User: My target is the ribonuclease VapC from Sphingosinicellaceae, and my binder is a 75-residue minibinder.

Target: MILLDTGVAINLRDQHEPTRQRLRERSSDPRISIITQVELAAGLHRKDADERRAMRLAVLLRGVTVLPFTVAEAAVYARILAVAGFSRRKLLDRLIAATAVANEVPLATVNPDDFADVPDLEIEDWR

Starting binder: MTKEQKEAGIKAIQEVIDLAEKSDDNDAVIAVAIKHLGHQSPPTQKVLVWLIEKLDAGDVDIPEFRAALENFKAN

A model of the two together, with the target as the first chain:
């Protein structure tokens, strides 16, 4: 089981073949955070979006499990703040990372340095 | 979602919007929204995350936020 960050999920939505191949080799049970789900939904309202993006998002969401944000995730987020300090820039990434840590699963990311300060996070570098 | 979960969601979303309207400190509003997040059902979490993203981007549009709450109440 693996949690995909928003960047990896975007690559899958956009049919980026190296990312699709990496997922096929890794797991048939990909997960995303509810934070990533909302970020992807917000992307449908950008001026460069088209009807194909909405269709591709629907296809992506059928192929993943969306994980909720529970009190366990909130406790992990509080621990990240205690260790690394508050950072507005990292807000959404840290909520996603808290989901991975609370569920005891690796986070797949194309930006592993963005998560280097998260304690107890297993990072899979998907660059 | 149960009736009790929906009522709790309305209350949580309302509190965040009311605080966003009266406060200049978006970080404090975001902290309140995050505190609610773990206690809410997934439909409420989607609205709260959406509010967090708007506040984080500095896109504070109170009429838009209240419209989102009314839509949540209706569905």
């Amino acid at each position: 089981m693996i949690l995909l960050d928003t960047g990896v999920a975007i690559n899958l939505r956009d049919q980026h073949e190296p990312t699709r191949q990496r997922l096929r080799e890794r797991s048939s049970d990909p997960r995303i955070s509810i934070i990533t789900q909302v970020e992807l939904a917000a992307g449908l309202h950008r001026k460069d979006a088209d009807e194909r993006r909405a269709m591709r998002l629907a296809v992506l969401l059928r192929g993943v499990t969306v994980l909720p944000f529970t009190v366990a995730e909130a406790a992990v987020y509080a621990r990240i703040l205690a260790v690394a300090g508050f950072s507005r820039r990292k807000l959404l990434d840290r909520l996603i990372a808290a989901t991975a840590v609370a569920n005891e699963v690796p986070l797949a990311t194309v930006n592993p340095d963005d998560f280097a300060d998260v304690p107890d996070l297993e990072i899979e570098d998907w660059r | 979602m149960t009736k009790e979960q929906k009522e709790a969601g309305i209350k949580a979303i309302q509190e965040v919007i009311d605080l966003a309207e009266k406060s200049d400190d978006n970080d404090a509003v975001i902290a309140v929204a995050i505190k609610h997040l773990g206690h809410q059902s997934p439909p409420t979490q989607k609205v709260l995350v959406w509010l967090i993203e708007k506040l984080d981007a500095g896109d504070v549009d109170i009429p838009e936020f209240r419209a989102a709450l009314e839509n949540f109440k209706a569905n």

Where do they meet?

Reply: The site is mostly helical. It includes the target's Ile34, Ile35, Val38 and Glu39, a stretch from Pro68 to Tyr77, and Phe86, Arg88, Leu91 and Leu92. The binder covers it with helices 2 and 3. All structures and outcomes here are computed predictions, not measurements. Each trial is compared with the baseline, the best design so far.

User: What does the swap I52M do?

Reply: It is predicted to diminish binding sharply. On binder helix 3, Ile52 grazes the target's Leu91 and Leu92, while methionine brushes Leu95 instead. Such faint contacts don't explain so large a loss.

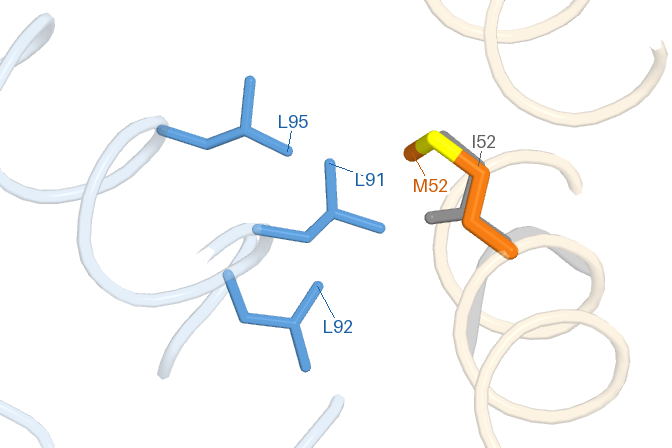
I52M near target Leu91, Leu92 and Leu95, with the old side chain gray, the new one orange and target residues blue. Each close-up shows one of several predicted models, with close polar atoms joined by dashes; the text follows the consensus of the predictions, so the two can differ.

User: And G38V with E53K?

Reply: The pair is predicted to diminish binding greatly. Binder Gly38, in helix 2, makes a backbone-to-backbone hydrogen bond with target Val71. Binder Glu53, in helix 3, rests against target Val38, Glu39 and Leu92. Lysine might seem suited to that acidic neighbour, but the variant cannot be placed reliably, and neither swap can be blamed alone.

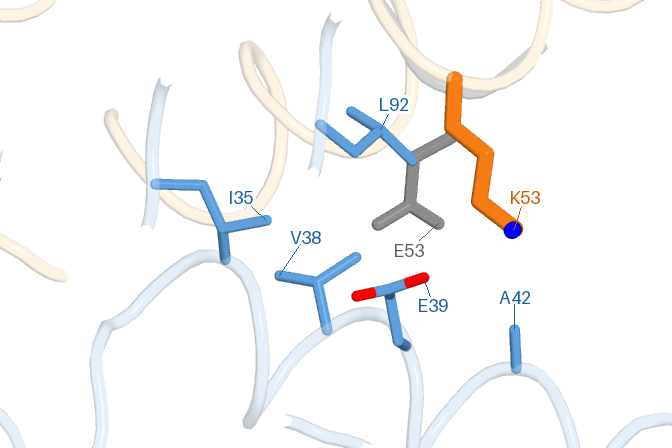
E53K with target Val38, Glu39 and Leu92.

User: What about D27K with E53D?

Reply: Predicted binding diminishes steeply. Lys27, in binder helix 2, still meets target Phe86 but loses aspartate's salt bridge to Arg88. The shorter binder Asp53 keeps only target Leu92. The binder's Leu55 and Asp56 also lose their polar links to that arginine, so the damage appears to spread.

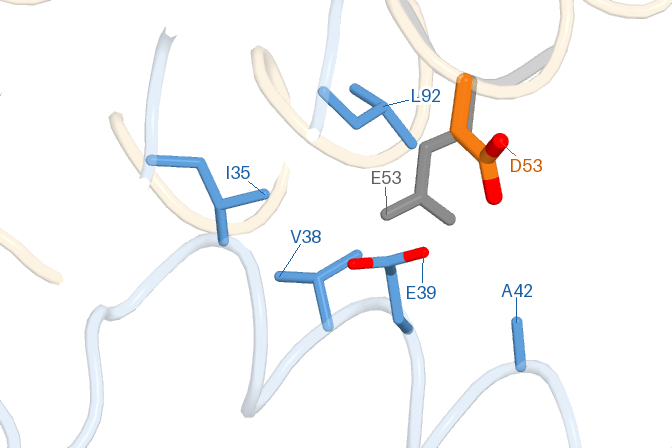
E53D beside target Val38, Glu39 and Leu92.

User: How does Q45Y fare?

Reply: This swap is predicted to diminish binding severely. Gln45, on binder helix 3, lies against target Phe69 and hydrogen-bonds to its backbone. With tyrosine, no dependable arrangement emerges, perhaps because the ring cannot reproduce the amide's bond.

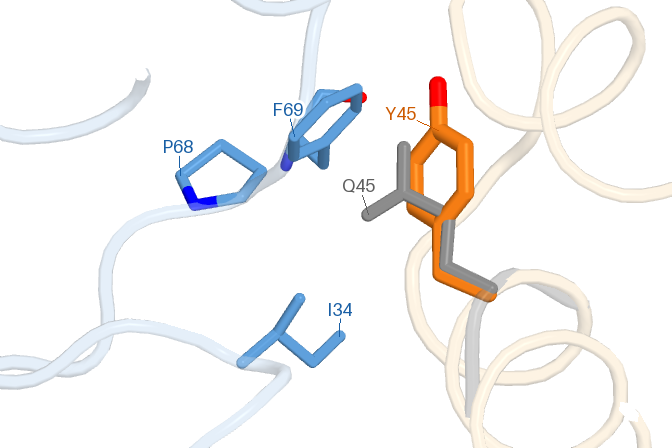
Q45Y laid onto the earlier design's pose, near target Ile34, Pro68 and Phe69.

User: And Q45F with L55R?

Reply: Together they are predicted to diminish binding heavily. Phenylalanine removes the amide that bonds to target Phe69. Binder Leu55, in helix 3, bonds through its backbone to target Arg88, which another arginine might repel. The variant's placement is too uncertain to tell which matters.

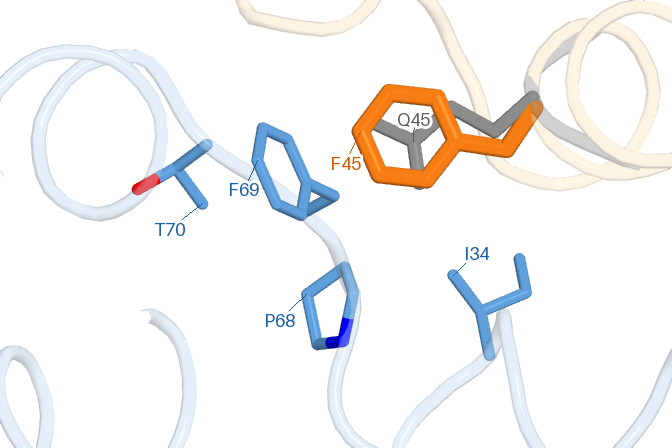
Q45F laid onto the earlier design's pose, near target Pro68, Phe69 and Thr70.

User: What does G38L do?

Reply: Binding is predicted to diminish greatly, and the complex has no trustworthy geometry. Leucine probably crowds the spot where glycine brings the binder's backbone up to target Val71.

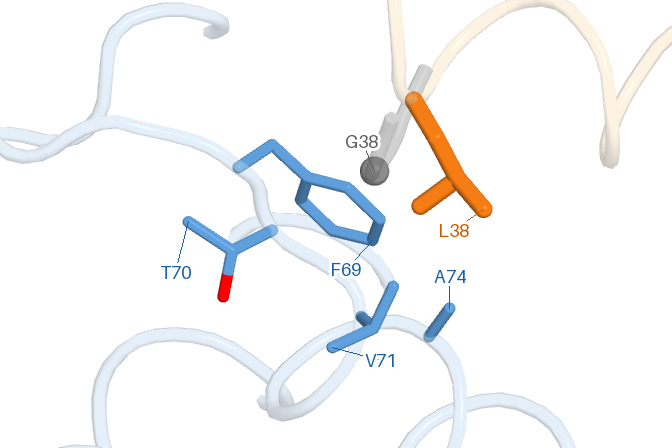
G38L with target Phe69, Thr70, Val71 and Ala74.

User: And Q45A?

Reply: Alanine is predicted to diminish binding sharply, leaving the binder's position unresolved. Since small and large replacements both suffer, glutamine's reach and its hydrogen bond to target Phe69 are the likely requirement.

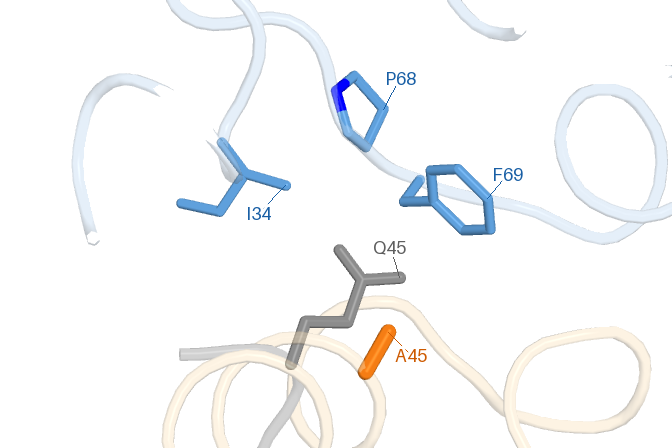
Q45A near target Ile34, Pro68 and Phe69.

User: What about I34V with I52A?

Reply: Modelled binding is much diminished. In binder helix 2, Val34 keeps isoleucine's contact with target Tyr77 and adds Leu95, while binder Ala52 only skims target Leu91. Packing against target Phe69 and Glu39 weakens elsewhere, suggesting that trimming both side chains shifts how the helices sit.

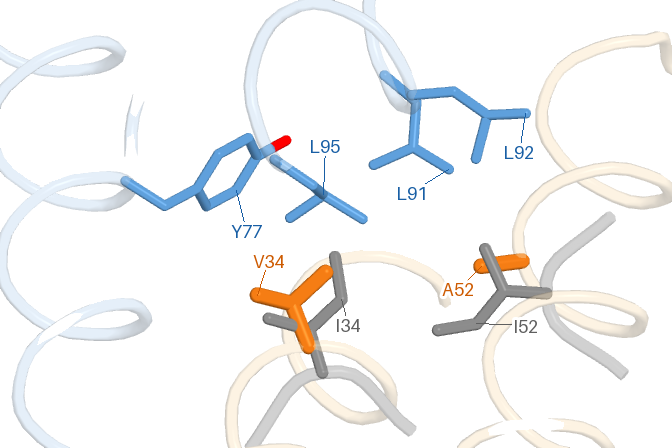
I34V and I52A with target Tyr77, Leu91, Leu92 and Leu95.

User: How about L37A?

Reply: It is predicted to diminish binding by a wide margin. Leu37, on binder helix 2, presses against target Phe69, which alanine hardly reaches. Binder Lys46 also slips off target Val38. The aromatic ring seems to need a sizeable hydrophobic partner.

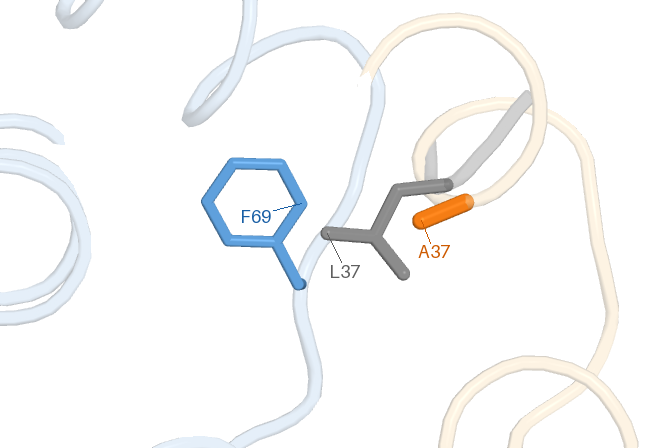
L37A beside target Phe69.

User: And P42S?

Reply: Predicted binding diminishes, though less drastically. Pro42, in binder helix 3, lightly touches target Ile34 and Pro68, and serine keeps only the former. Binder Lys46 again leaves target Val38. Proline's rigidity may help position this helix.

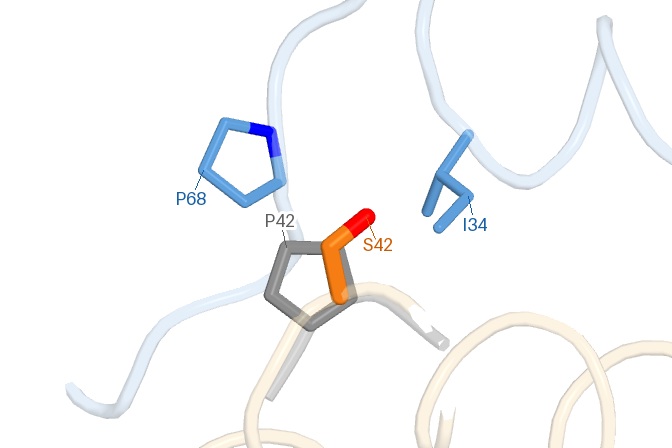
P42S near target Ile34 and Pro68.

User: What does I34T do?

Reply: Threonine is predicted to diminish binding strongly. It still contacts target Tyr77, but binder Asp27 comes away from target Phe86, and binder Ile30 and Asp56 from target Leu91. A smaller, more polar residue may unsettle the surrounding hydrophobic packing.

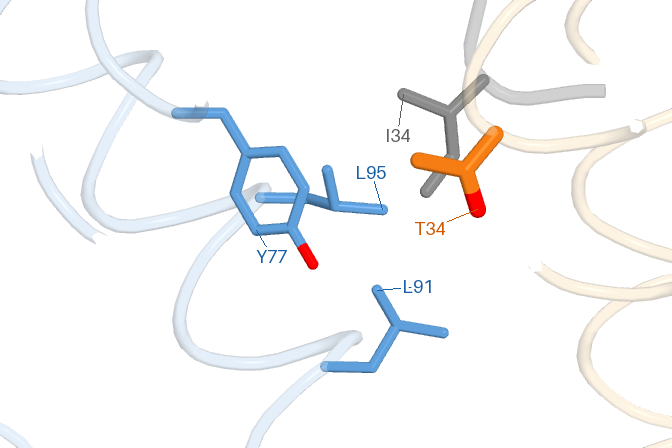
I34T with target Tyr77, Leu91 and Leu95.

User: And G38W?

Reply: This is predicted to diminish binding severely. No credible docking remains, plausibly because the bulky indole cannot fit where glycine approaches target Val71.

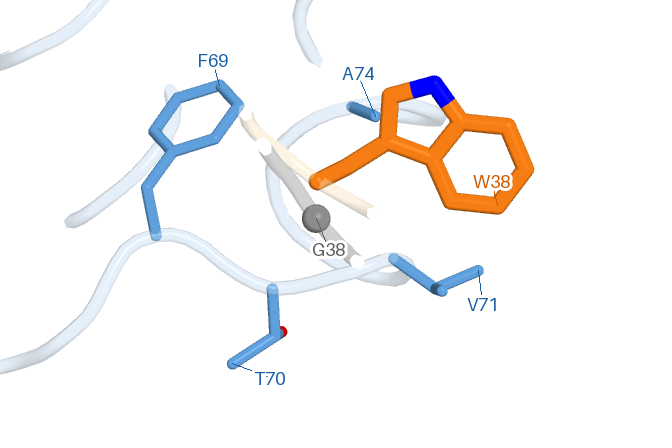
G38W near target Phe69, Thr70, Val71 and Ala74.

User: What happens with D56Y?

Reply: Binding is predicted to diminish steeply. Asp56, on binder helix 3, contacts target Arg88 and Leu91 and forms a salt bridge with the arginine. Tyrosine keeps both neighbours, reaches target Arg89 and adds hydrogen bonds involving backbone atoms. However, the salt bridge disappears and binder Lys46 loses target Val38, which may outweigh those additions.

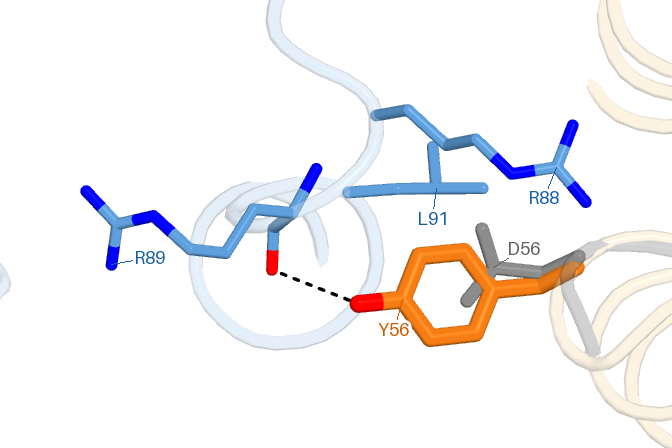
D56Y with target Arg88, Arg89 and Leu91.

User: How about H39N?

Reply: The swap is predicted to diminish binding. Both residues, on binder helix 2, merely graze target Val71, so the contacts offer no explanation.

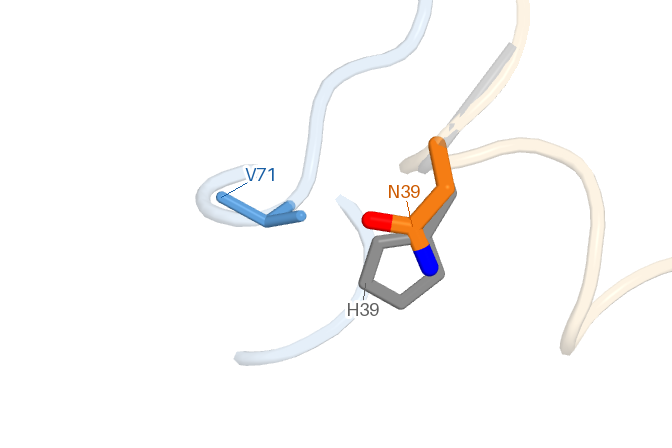
H39N beside target Val71.

User: And G38I with E53F?

Reply: They are predicted to diminish binding greatly, so the starting design is still the baseline. Binder Ile38 leans on target Thr70 and Val71 without glycine's backbone bond. Binder Phe53 abandons target Val38, Glu39 and Leu92 for Ala42. Either change could be responsible.

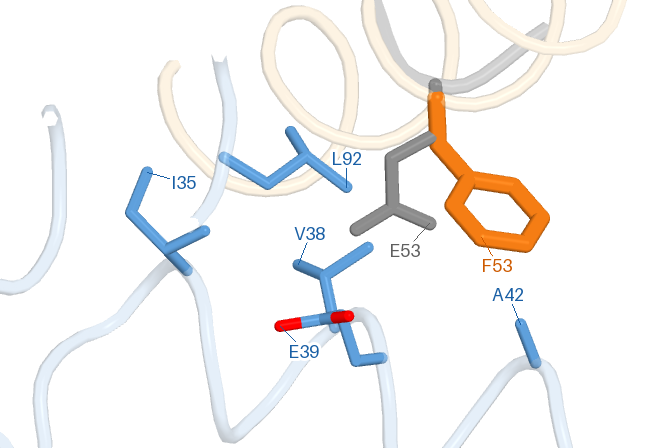
E53F with target Val38, Glu39, Ala42 and Leu92.

User: What does M1E do?

Reply: It is predicted to boost binding, and it enters the baseline. Neither residue at this loop position has a lasting contact with the target, and binder Leu55 even loses its backbone bond to target Arg88. The contacts leave the gain unexplained.

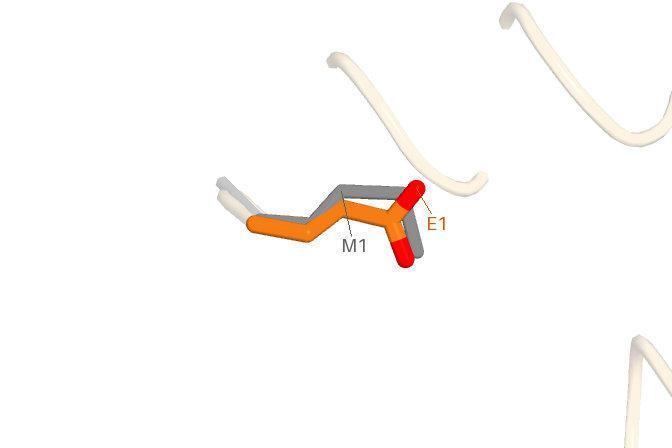
M1E, with no target residue close enough to draw.

User: And G38P?

Reply: Proline is predicted to boost binding and is carried forward with M1E. In the M1E baseline, binder Gly38 only brushes target Phe69, Thr70 and Val71, whereas proline nestles against Thr70, Val71 and Ala74. Hydrogen bonds also return between binder Glu53 and target Glu39, and between binder Leu55 and target Arg88. The compact ring, tied back to its own backbone, may fill a space that projecting side chains overcrowd.

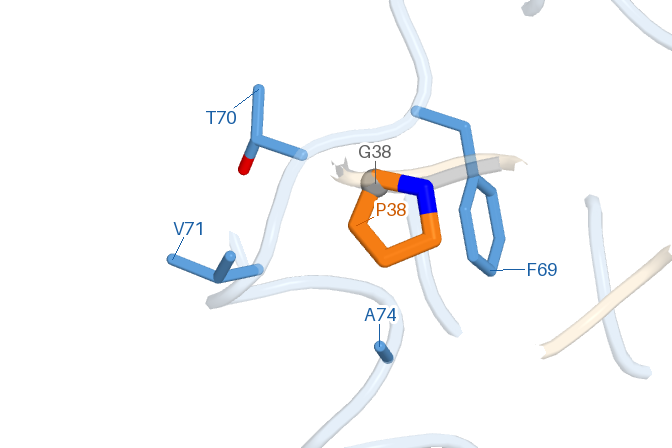
G38P with target Phe69, Thr70, Val71 and Ala74.

User: What about E53I with D56N?

Reply: This pair is predicted to boost binding, and both swaps join the baseline. Binder Ile53 keeps contact with target Val38, Glu39 and Leu92. It gives up a hydrogen bond to the Glu39 backbone but no longer puts a negative charge beside that acid.

Binder Asp56 has no salt bridge going into this trial. Asparagine preserves its packing on target Arg88 and Leu91 and bonds to the arginine's backbone, although binder Leu55 loses its own bond. Relieved repulsion and the new hydrogen bond could both contribute, but the trial doesn't separate them.

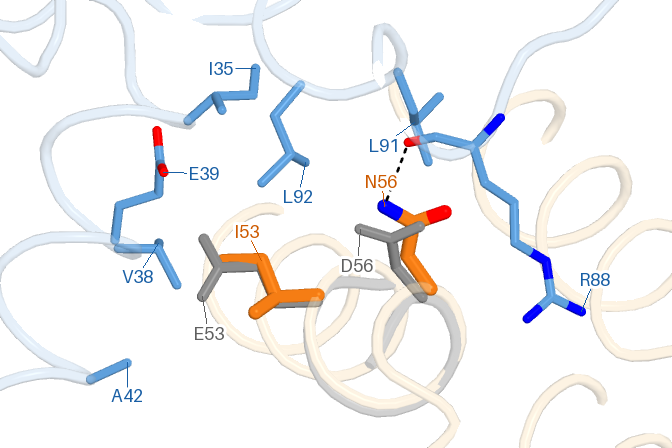
E53I and D56N with target Val38, Glu39, Arg88, Leu91 and Leu92.

User: And K46F with I53M?

Reply: Predicted binding is essentially unchanged, so the baseline stays. On binder helix 3, Lys46 contacts target Ile34 and Val38, while phenylalanine meets Gln37, Val38 and Ala41. Binder Met53 keeps isoleucine's partners, and binder Ile52 settles onto target Leu91. This looks like an even trade.

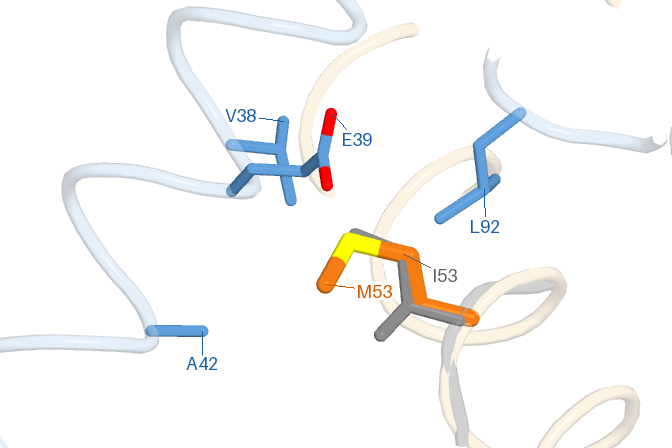
I53M near target Val38, Glu39, Ala42 and Leu92.

User: Which design is best overall?

Reply: The one carrying M1E, G38P, E53I and D56N. Together these swaps are predicted to boost binding greatly over the start, and the interface is modelled with confidence.

Final binder: ETKEQKEAGIKAIQEVIDLAEKSDDNDAVIAVAIKHLPHQSPPTQKVLVWLIIKLNAGDVDIPEFRAALENFKAN

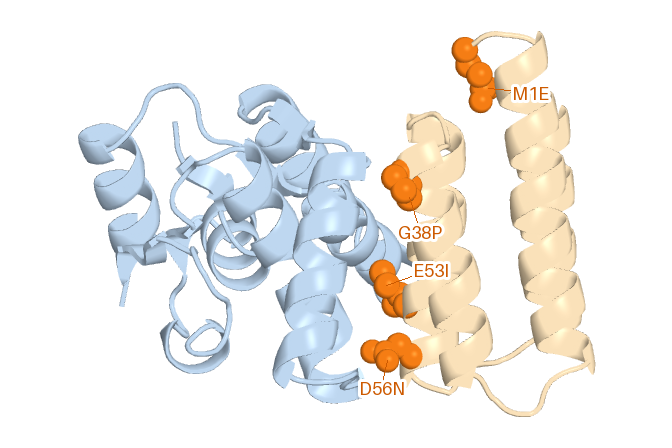
The whole final complex, with the target pale blue, the binder pale orange and side chains that differ from the start as orange spheres.

User: So what does this target want from a binder?

Reply: The predictions favor close hydrophobic packing with well-placed polar bonds. On binder helix 2, that means Ile30, Ile34 and Leu37 against target Leu91, Tyr77 and Phe69, respectively. It also means a compact proline at 38 beside target Val71, and an acidic Asp27 paired with target Arg88.

On binder helix 3, they favor Gln45 for its amide bond to the backbone of target Phe69, with binder Lys46 and Val49 covering the patch around target Val38, and binder Ile52 retained. Uncharged residues at binder positions 53 and 56 do well together: an aliphatic one near target Glu39, and asparagine at the backbone of target Arg88.

In the binder, the predictions argue against projecting side chains at 38, replacing Gln45, shrinking Ile34 or Leu37, and tyrosine at 56. Even the lightly touching Pro42 and His39 seem worth keeping.